# Nanobody mutations at the isochorismatase interface

## The starting design

The starting design is a 119-residue nanobody (VHH) modelled against a patch of helices and loops on isochorismatase.

Target sequence: MSQGKLIYDIADFYAEIAAILRITTEELAEFESPQEAGVDSVRLLTLSEKWRKRGIDVSFMELAERPGFTAWWELLSARMPVTECEHP

Starting nanobody: QVQLVESGGGLVQAGGSLRLSCGASGTTFIFNVMGWYRQASGKQRELVASITKSGRIKYADSVKGRFTISRDNAKNTVYLQMNSLKPEDTAVYYCKARLVINYVQYHYWGQGTQVTVSS

The predicted pose of the binder on its target:
Amino acid sequence: MSQGKLIYDIADFYAEIAAILRITTEELAEFESPQEAGVDSVRLLTLSEKWRKRGIDVSFMELAERPGFTAWWELLSARMPVTECEHP
Amino acid sequence: QVQLVESGGGLVQAGGSLRLSCGASGTTFIFNVMGWYRQASGKQRELVASITKSGRIKYADSVKGRFTISRDNAKNTVYLQMNSLKPEDTAVYYCKARLVINYVQYHYWGQGTQVTVSS
Repeated sequence: MSQGKLIYDIADFYAEIAAILRITTEELAEFESPQEAGVDSVRLLTLSEKWRKRGIDVSFMELAERPGFTAWWELLSARMPVTECEHP
Repeated sequence: QVQLVESGGGLVQAGGSLRLSCGASGTTFIFNVMGWYRQASGKQRELVASITKSGRIKYADSVKGRFTISRDNAKNTVYLQMNSLKPEDTAVYYCKARLVINYVQYHYWGQGTQVTVSS
């Protein structure tokens, strides 16, 4: 069984936020929250749309109500599609 | 466990200078952010200055141009040079550090050191 890159994990989550802010994930770790790091309304909308296109059905408003990275990750994790392994 | 210990506080005349230091023990990780907060009697604790591992600095407007924050990553130590001190700077100064391990944030506070600026 192969574990390809079909699974969206916490590292991918932080990498995507860092990318939209045009900073490294090491730099992102210096901020306490997405808001402090500079995730404004435009970036938040963009992230929500990107996540929805991945099948992670989260809305702009749900993310806006949650000010922390941990709360965002918990929300995304709860909405992720289940990926079943197929026999090779 | 992780401990932060401040030093360098005391009594000083207005216009004088003090240098605060905050050393860390109980971890081999370099803190992602270190900084100083202060709390005057009867007031809420406020940020004075912070500095990240990469060198990004913030100051409260009330101290810009008078205070300088710096850190030594190898020693996990943060410093605050306070020049041109005013009676309004009288407060307990607290060291704060933030560490991120496996995407979990850990917050640490020192016990505080008193700074008193007499007129």

Numbering runs sequentially along each chain, not by an antibody scheme.

The site is largely acidic, and all three binding loops (CDRs) meet at target E30. Binder V33 rests against it, T52 and S54 hydrogen-bond to it, R56 forms a salt bridge with it, and R98 bonds to its backbone. Binder K53, K58 and R98 pair with target E26, E36 and E32, respectively. In CDR3, V100 touches target A29, Q105 bonds to the backbone of target F31, and Y103 lies against the target's helical residues I10, A11 and Y14.

All structures and outcomes here are computed, not measured in the laboratory. Each trial mutates the working design, the best so far, and is compared with it.

## Trial 1: T52P/R56L

What do proline and leucine do in CDR2?

Prediction: T52P/R56L ranks worse and is dropped. It removes a hydroxyl and a positive charge that both engaged target E30. Either loss could matter, but the variant cannot be placed reliably.

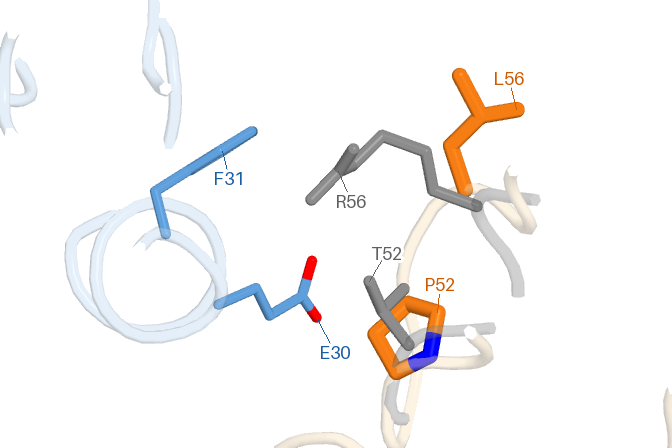
T52P/R56L near target E30 and F31, with old side chains gray, new ones orange and target residues blue. In every panel, a dashed line is a polar contact in that particular model; the text follows the consensus of the predictions, so the two can differ.

## Trial 2: I30T

Does a more polar residue matter here in CDR1?

Prediction: I30T ranks about the same and is not kept. Neither side chain makes steady contact with the target, which probably explains the indifference.

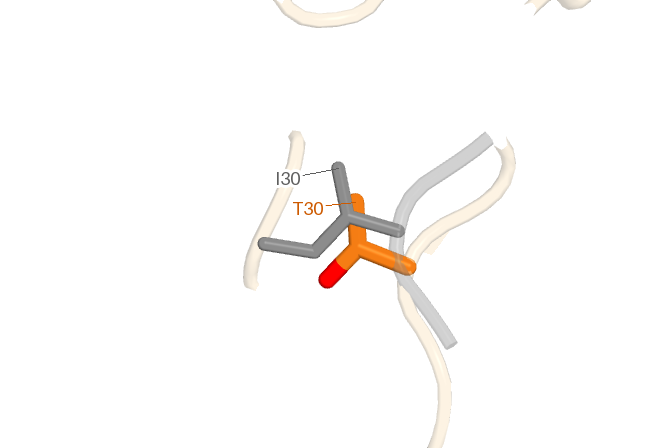
I30T, with no target residue near enough to draw.

## Trial 3: R98L/Y103D

How does CDR3 respond to leucine and aspartate?

Prediction: R98L/Y103D comes out far behind, with no dependable binding geometry. It gives up the salt bridge to target E32 and the ring against target I10, A11 and Y14. The two costs cannot be separated.

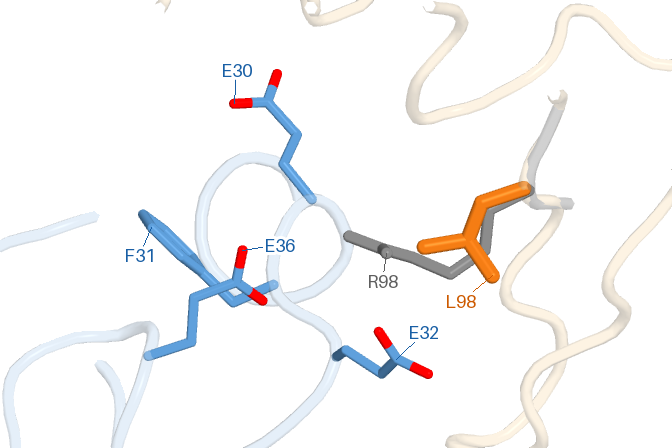
R98L, laid onto the earlier design's pose, with target E30, F31, E32 and E36.

## Trial 4: F31P

What if proline replaces the binder's F31 in CDR1?

Prediction: F31P leaves the ranking essentially unchanged and is not adopted. Neither residue steadily touches the target. Neighbouring binder N32 gains contact with target A29, without evident benefit.

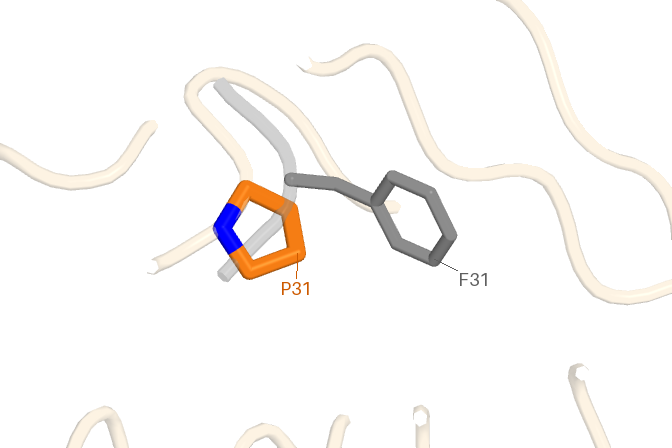
Binder F31P, with no target residue within drawing range.

## Trial 5: R98S

What happens with a small polar residue at this CDR3 position?

Prediction: R98S scores below the working design. Serine lacks the reach and charge that let arginine bond to the target's E30 backbone and pair with E32. That is a plausible cause, though the new pose is uncertain.

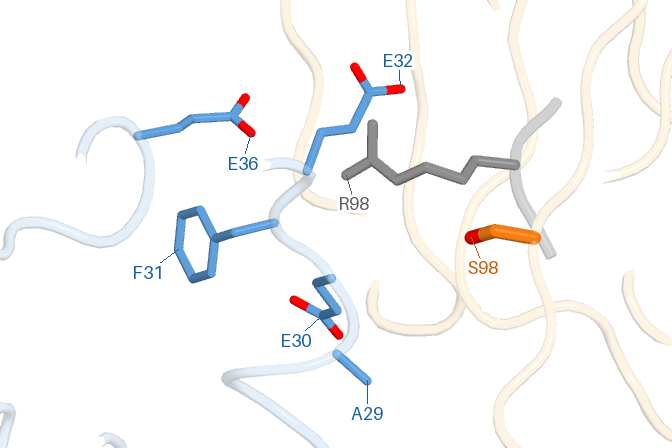
R98S with target A29, E30, F31, E32 and E36.

## Trial 6: R98M

How does methionine fare in the same place?

Prediction: R98M ranks far better and becomes the working design. Methionine still lies against target E32 but gives up arginine's hydrogen bond and salt bridge, and binder K53 loses its pairing with target E26.

The contacts alone do not explain the gain. Perhaps a long, flexible, neutral chain fills the space without the cost of stripping water from a charge.

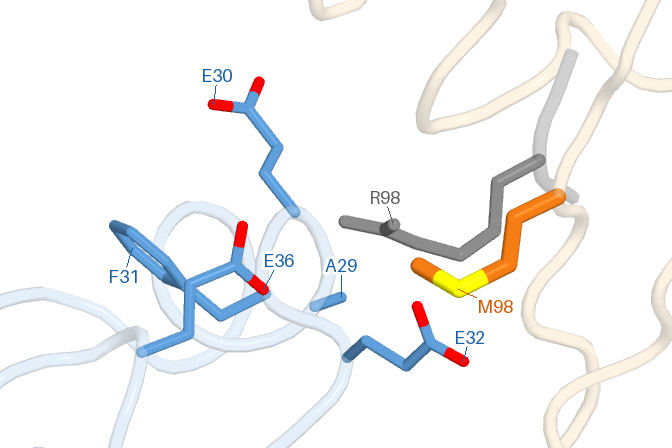
R98M with target A29, E30, F31, E32 and E36.

## Trial 7: Y103M

What does methionine do farther along CDR3?

Prediction: With Y103M, the modelled interaction gets weaker. Both residues touch target I10, A11 and Y14 and make a backbone hydrogen bond to Y14. With the same partners retained, the difference may be that a flat ring fits this helical surface more closely.

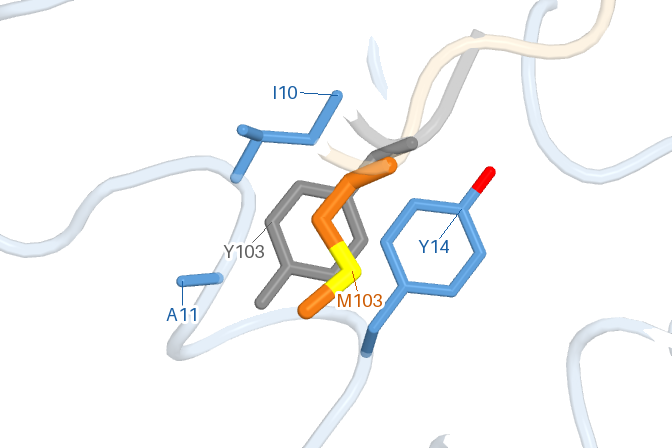
Y103M with target I10, A11 and Y14.

## Trial 8: K53F/M98L

What follows from phenylalanine in CDR2 and leucine in CDR3?

Prediction: K53F/M98L ranks worse. Binder position 53 only grazes target E30 either way. Leucine trades methionine's contact with target E32 for glancing ones with A29, F31 and E32. This suggests a looser fit, although K53F may contribute.

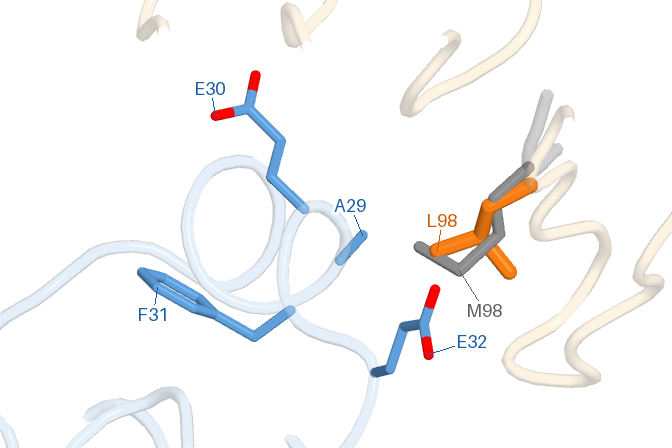
M98L with target A29, E30, F31 and E32.

## Trial 9: S54P/M98W

How do proline in CDR2 and tryptophan in CDR3 combine?

Prediction: S54P/M98W falls far behind. Tryptophan bonds to the target's A29 backbone and touches F31 and E32. Proline, lacking both a hydroxyl and a backbone NH, touches target E30 without serine's hydrogen bonds. Binder T52 also loses its bond to target E30, and Q105 its bond to the target's E32 backbone. Lost donors, added bulk or both could be responsible.

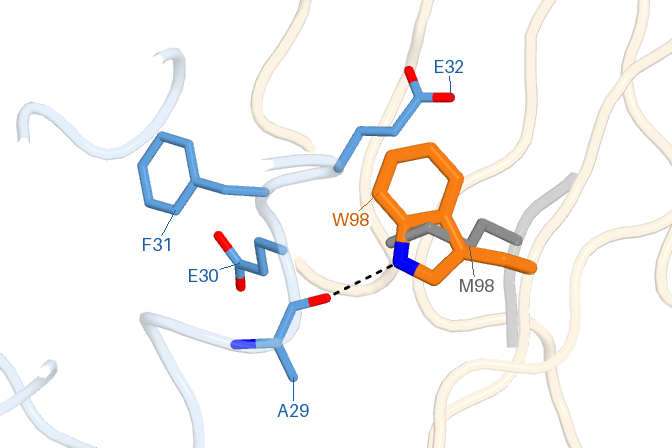
M98W with target A29, E30, F31 and E32.

## Trial 10: N32D/Y103E

What do acidic residues do in CDR1 and CDR3?

Prediction: N32D/Y103E is predicted to diminish binding sharply, and no reliable pose emerges. Binder N32 only brushed target A29 and E30, while Y103 covered the helical patch. Repulsion from the acidic site and loss of the ring are both plausible causes.

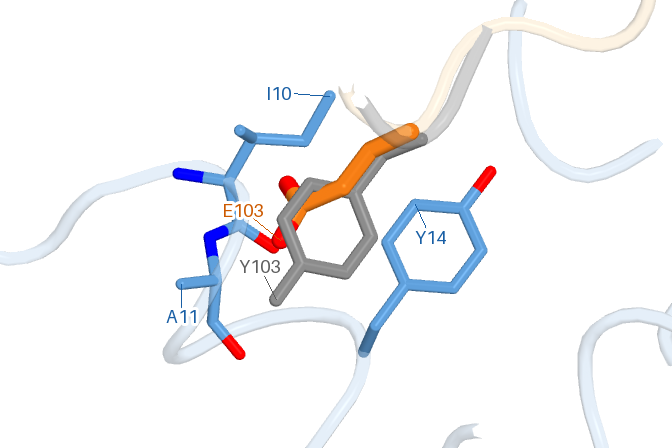
Y103E, laid onto the earlier design's pose, with target I10, A11 and Y14.

## Trial 11: M98R/Y103F

What if arginine returns to CDR3 while tyrosine loses its hydroxyl?

Prediction: M98R/Y103F scores far below the working design. Arginine regains its old bonds and phenylalanine keeps tyrosine's contacts, but binder Q105 loses its backbone partners, target F31 and E32, and its packing against E32. Trial 6 makes arginine the likelier cause.

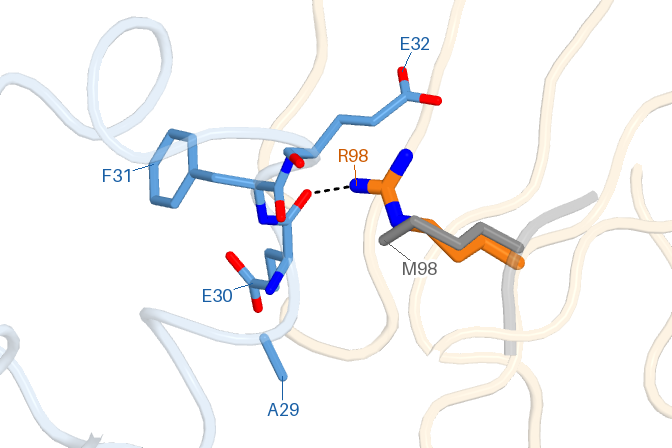
M98R with target A29, E30, F31 and E32.

## Trial 12: I30T/V33N

How do two polar substitutions affect CDR1?

Prediction: I30T/V33N comes out ahead and joins R98M in the working design. Where valine simply rested on target E30, asparagine hydrogen-bonds to its backbone, and binder N32 settles against target A29. Binder T30 has no steady contact and made no difference in trial 2, so V33N probably supplies the gain.

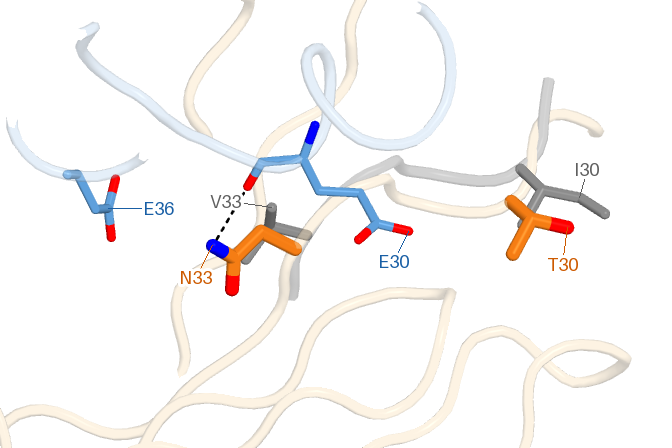
V33N and I30T with target E30 and E36.

## Trial 13: M98I

How does isoleucine compare with methionine in CDR3?

Prediction: M98I ranks far worse and cannot be positioned with confidence. Methionine now spans target E30, F31 and E32. Isoleucine is also nonpolar, but it is shorter and branches near the backbone, so shape appears to matter here.

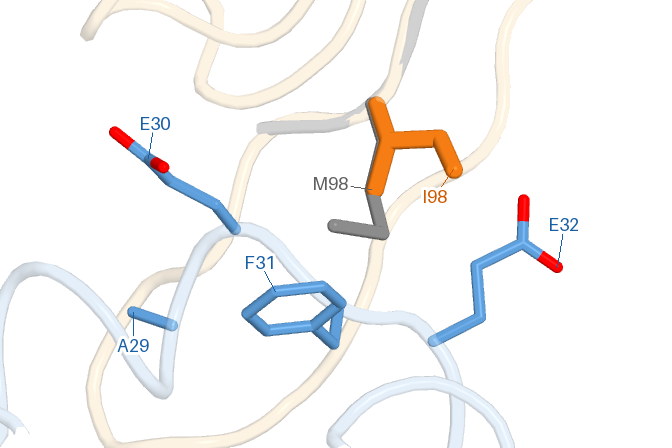
M98I, laid onto the earlier design's pose, with target A29, E30, F31 and E32.

## Trial 14: Y103R

What does a positive charge do in place of this CDR3 ring?

Prediction: Y103R makes the modelled interaction much weaker. Arginine reaches target I10 and Y14 but misses A11, and binder N32 loses target A29. Despite the acidity elsewhere, this nonpolar patch seems poorly suited to a charge.

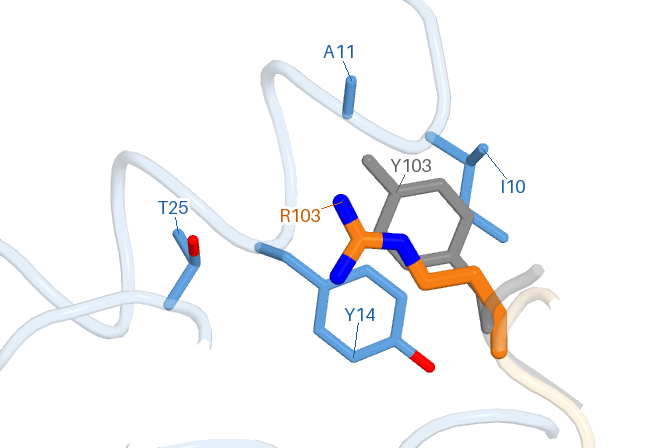
Y103R with target I10, A11, Y14 and T25.

## Trial 15: R56F

What if a ring replaces arginine in CDR2?

Prediction: R56F comes out about level and is not kept. Either side chain lies against target F31, so the charge seems dispensable at this stage. Binder T52 and K53 gain contact with target F31 and E30, respectively, while N32 loses target A29.

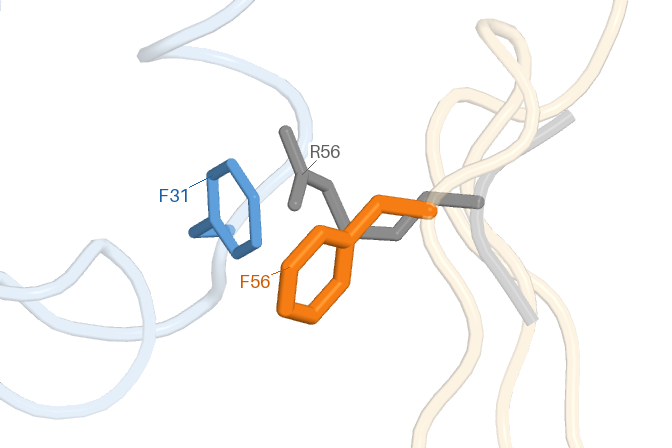
R56F with target F31.

## Trial 16: R56F/Y103F

How does phenylalanine fare in both CDR2 and CDR3?

Prediction: R56F/Y103F ranks about the same, so the working design stands. Contacts shift as with R56F alone, and binder F103 still covers target I10, A11 and Y14. Comparison with trial 15 suggests that tyrosine's hydroxyl adds little.

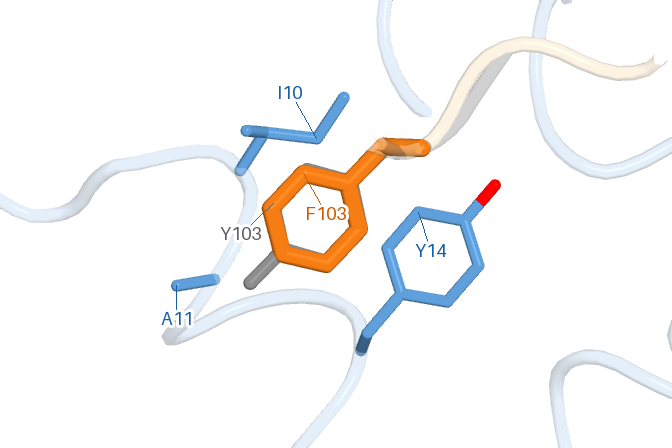
Y103F with target I10, A11 and Y14.

## Trial 17: N33Y/Y103Q

What happens when CDR1 gains a ring and CDR3 gives one up?

Prediction: N33Y/Y103Q scores far below the working design, and its placement is unresolved. It replaces both the asparagine bonded to the target's E30 backbone and the ring on the helical patch. Either change could account for the drop.

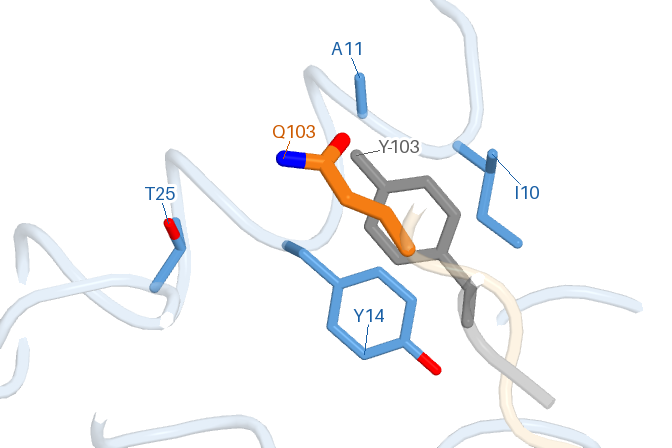
Y103Q with target I10, A11, Y14 and T25.

## Trial 18: S54I/K96F

What do these nonpolar replacements do in CDR2 and CDR3?

Prediction: S54I/K96F is predicted to diminish binding greatly and yields no trustworthy pose. Serine hydrogen-bonded to target E30, and lysine formed a salt bridge with target E32. Neither new side chain offers a carboxylate such a partner, which may explain the loss.

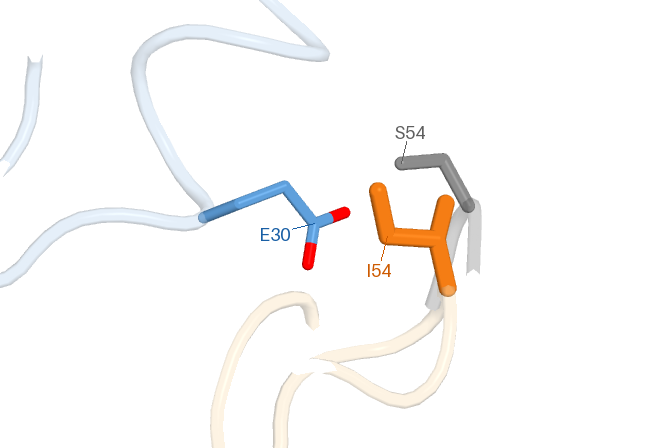
S54I with target E30.

## Trial 19: N32M

How does methionine fare in CDR1?

Prediction: N32M ranks far worse and is dropped. Asparagine rested against target A29 and E30, whereas methionine finds no lasting contact. Binder N33 now touches target E30 without its backbone hydrogen bond, and a renewed salt bridge from binder R56 to E30 apparently does not compensate.

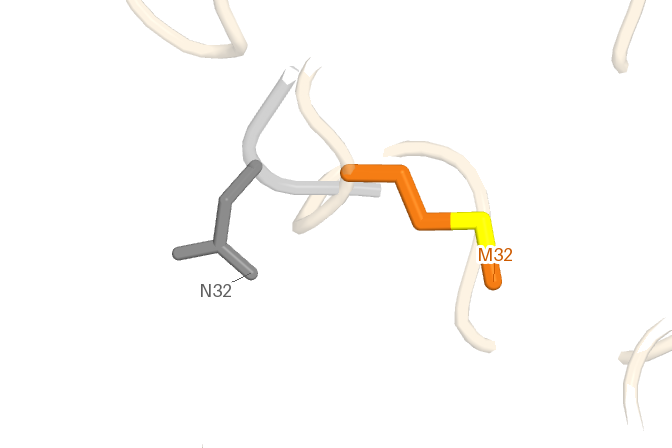
N32M, with the old binder laid onto the new pose and no target residue near enough to draw.

## The final design: I30T/V33N/R98M

The best design overall comes from trial 12. It ranks far better than the start, and its interface is predicted with moderate confidence.

Final nanobody: QVQLVESGGGLVQAGGSLRLSCGASGTTFTFNNMGWYRQASGKQRELVASITKSGRIKYADSVKGRFTISRDNAKNTVYLQMNSLKPEDTAVYYCKAMLVINYVQYHYWGQGTQVTVSS

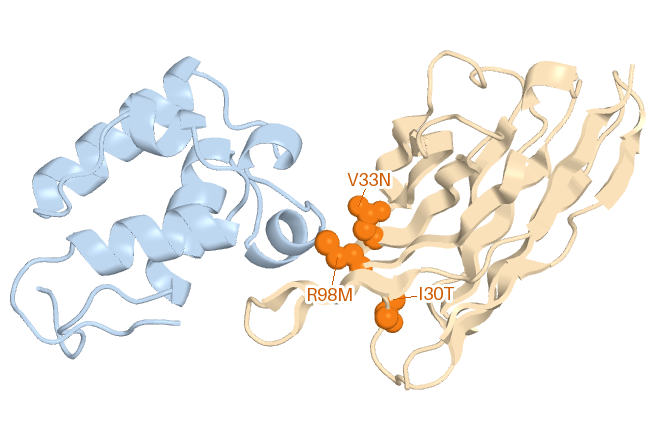
The final complex, with the target pale blue, the binder pale orange and the I30T, V33N and R98M side chains as orange spheres.

## What this target wants from a binder

The predictions favor a close fit along target A29 to E32. Around target E30, they favor small polar binder residues: N32 for close contact, and N33, T52 and S54 for hydrogen bonds. Binder K96 supplies a positive partner for target E32, and Q105 bonds to the nearby target backbone, though neither was mutated alone.

Binder position 98 does best with long, unbranched, neutral methionine, even at the price of a salt bridge. Position 103 favors an aromatic ring, tyrosine or phenylalanine, against target I10, A11 and Y14. Binder positions 30, 31 and 56 tolerate the single mutations tried.

The predictions argue against short or branched residues at binder position 98, charged or other nonaromatic residues at 103, and methionine at 32. Less certainly, since the evidence comes from paired mutations, they also discourage removing the hydrogen-bond donors around target E30.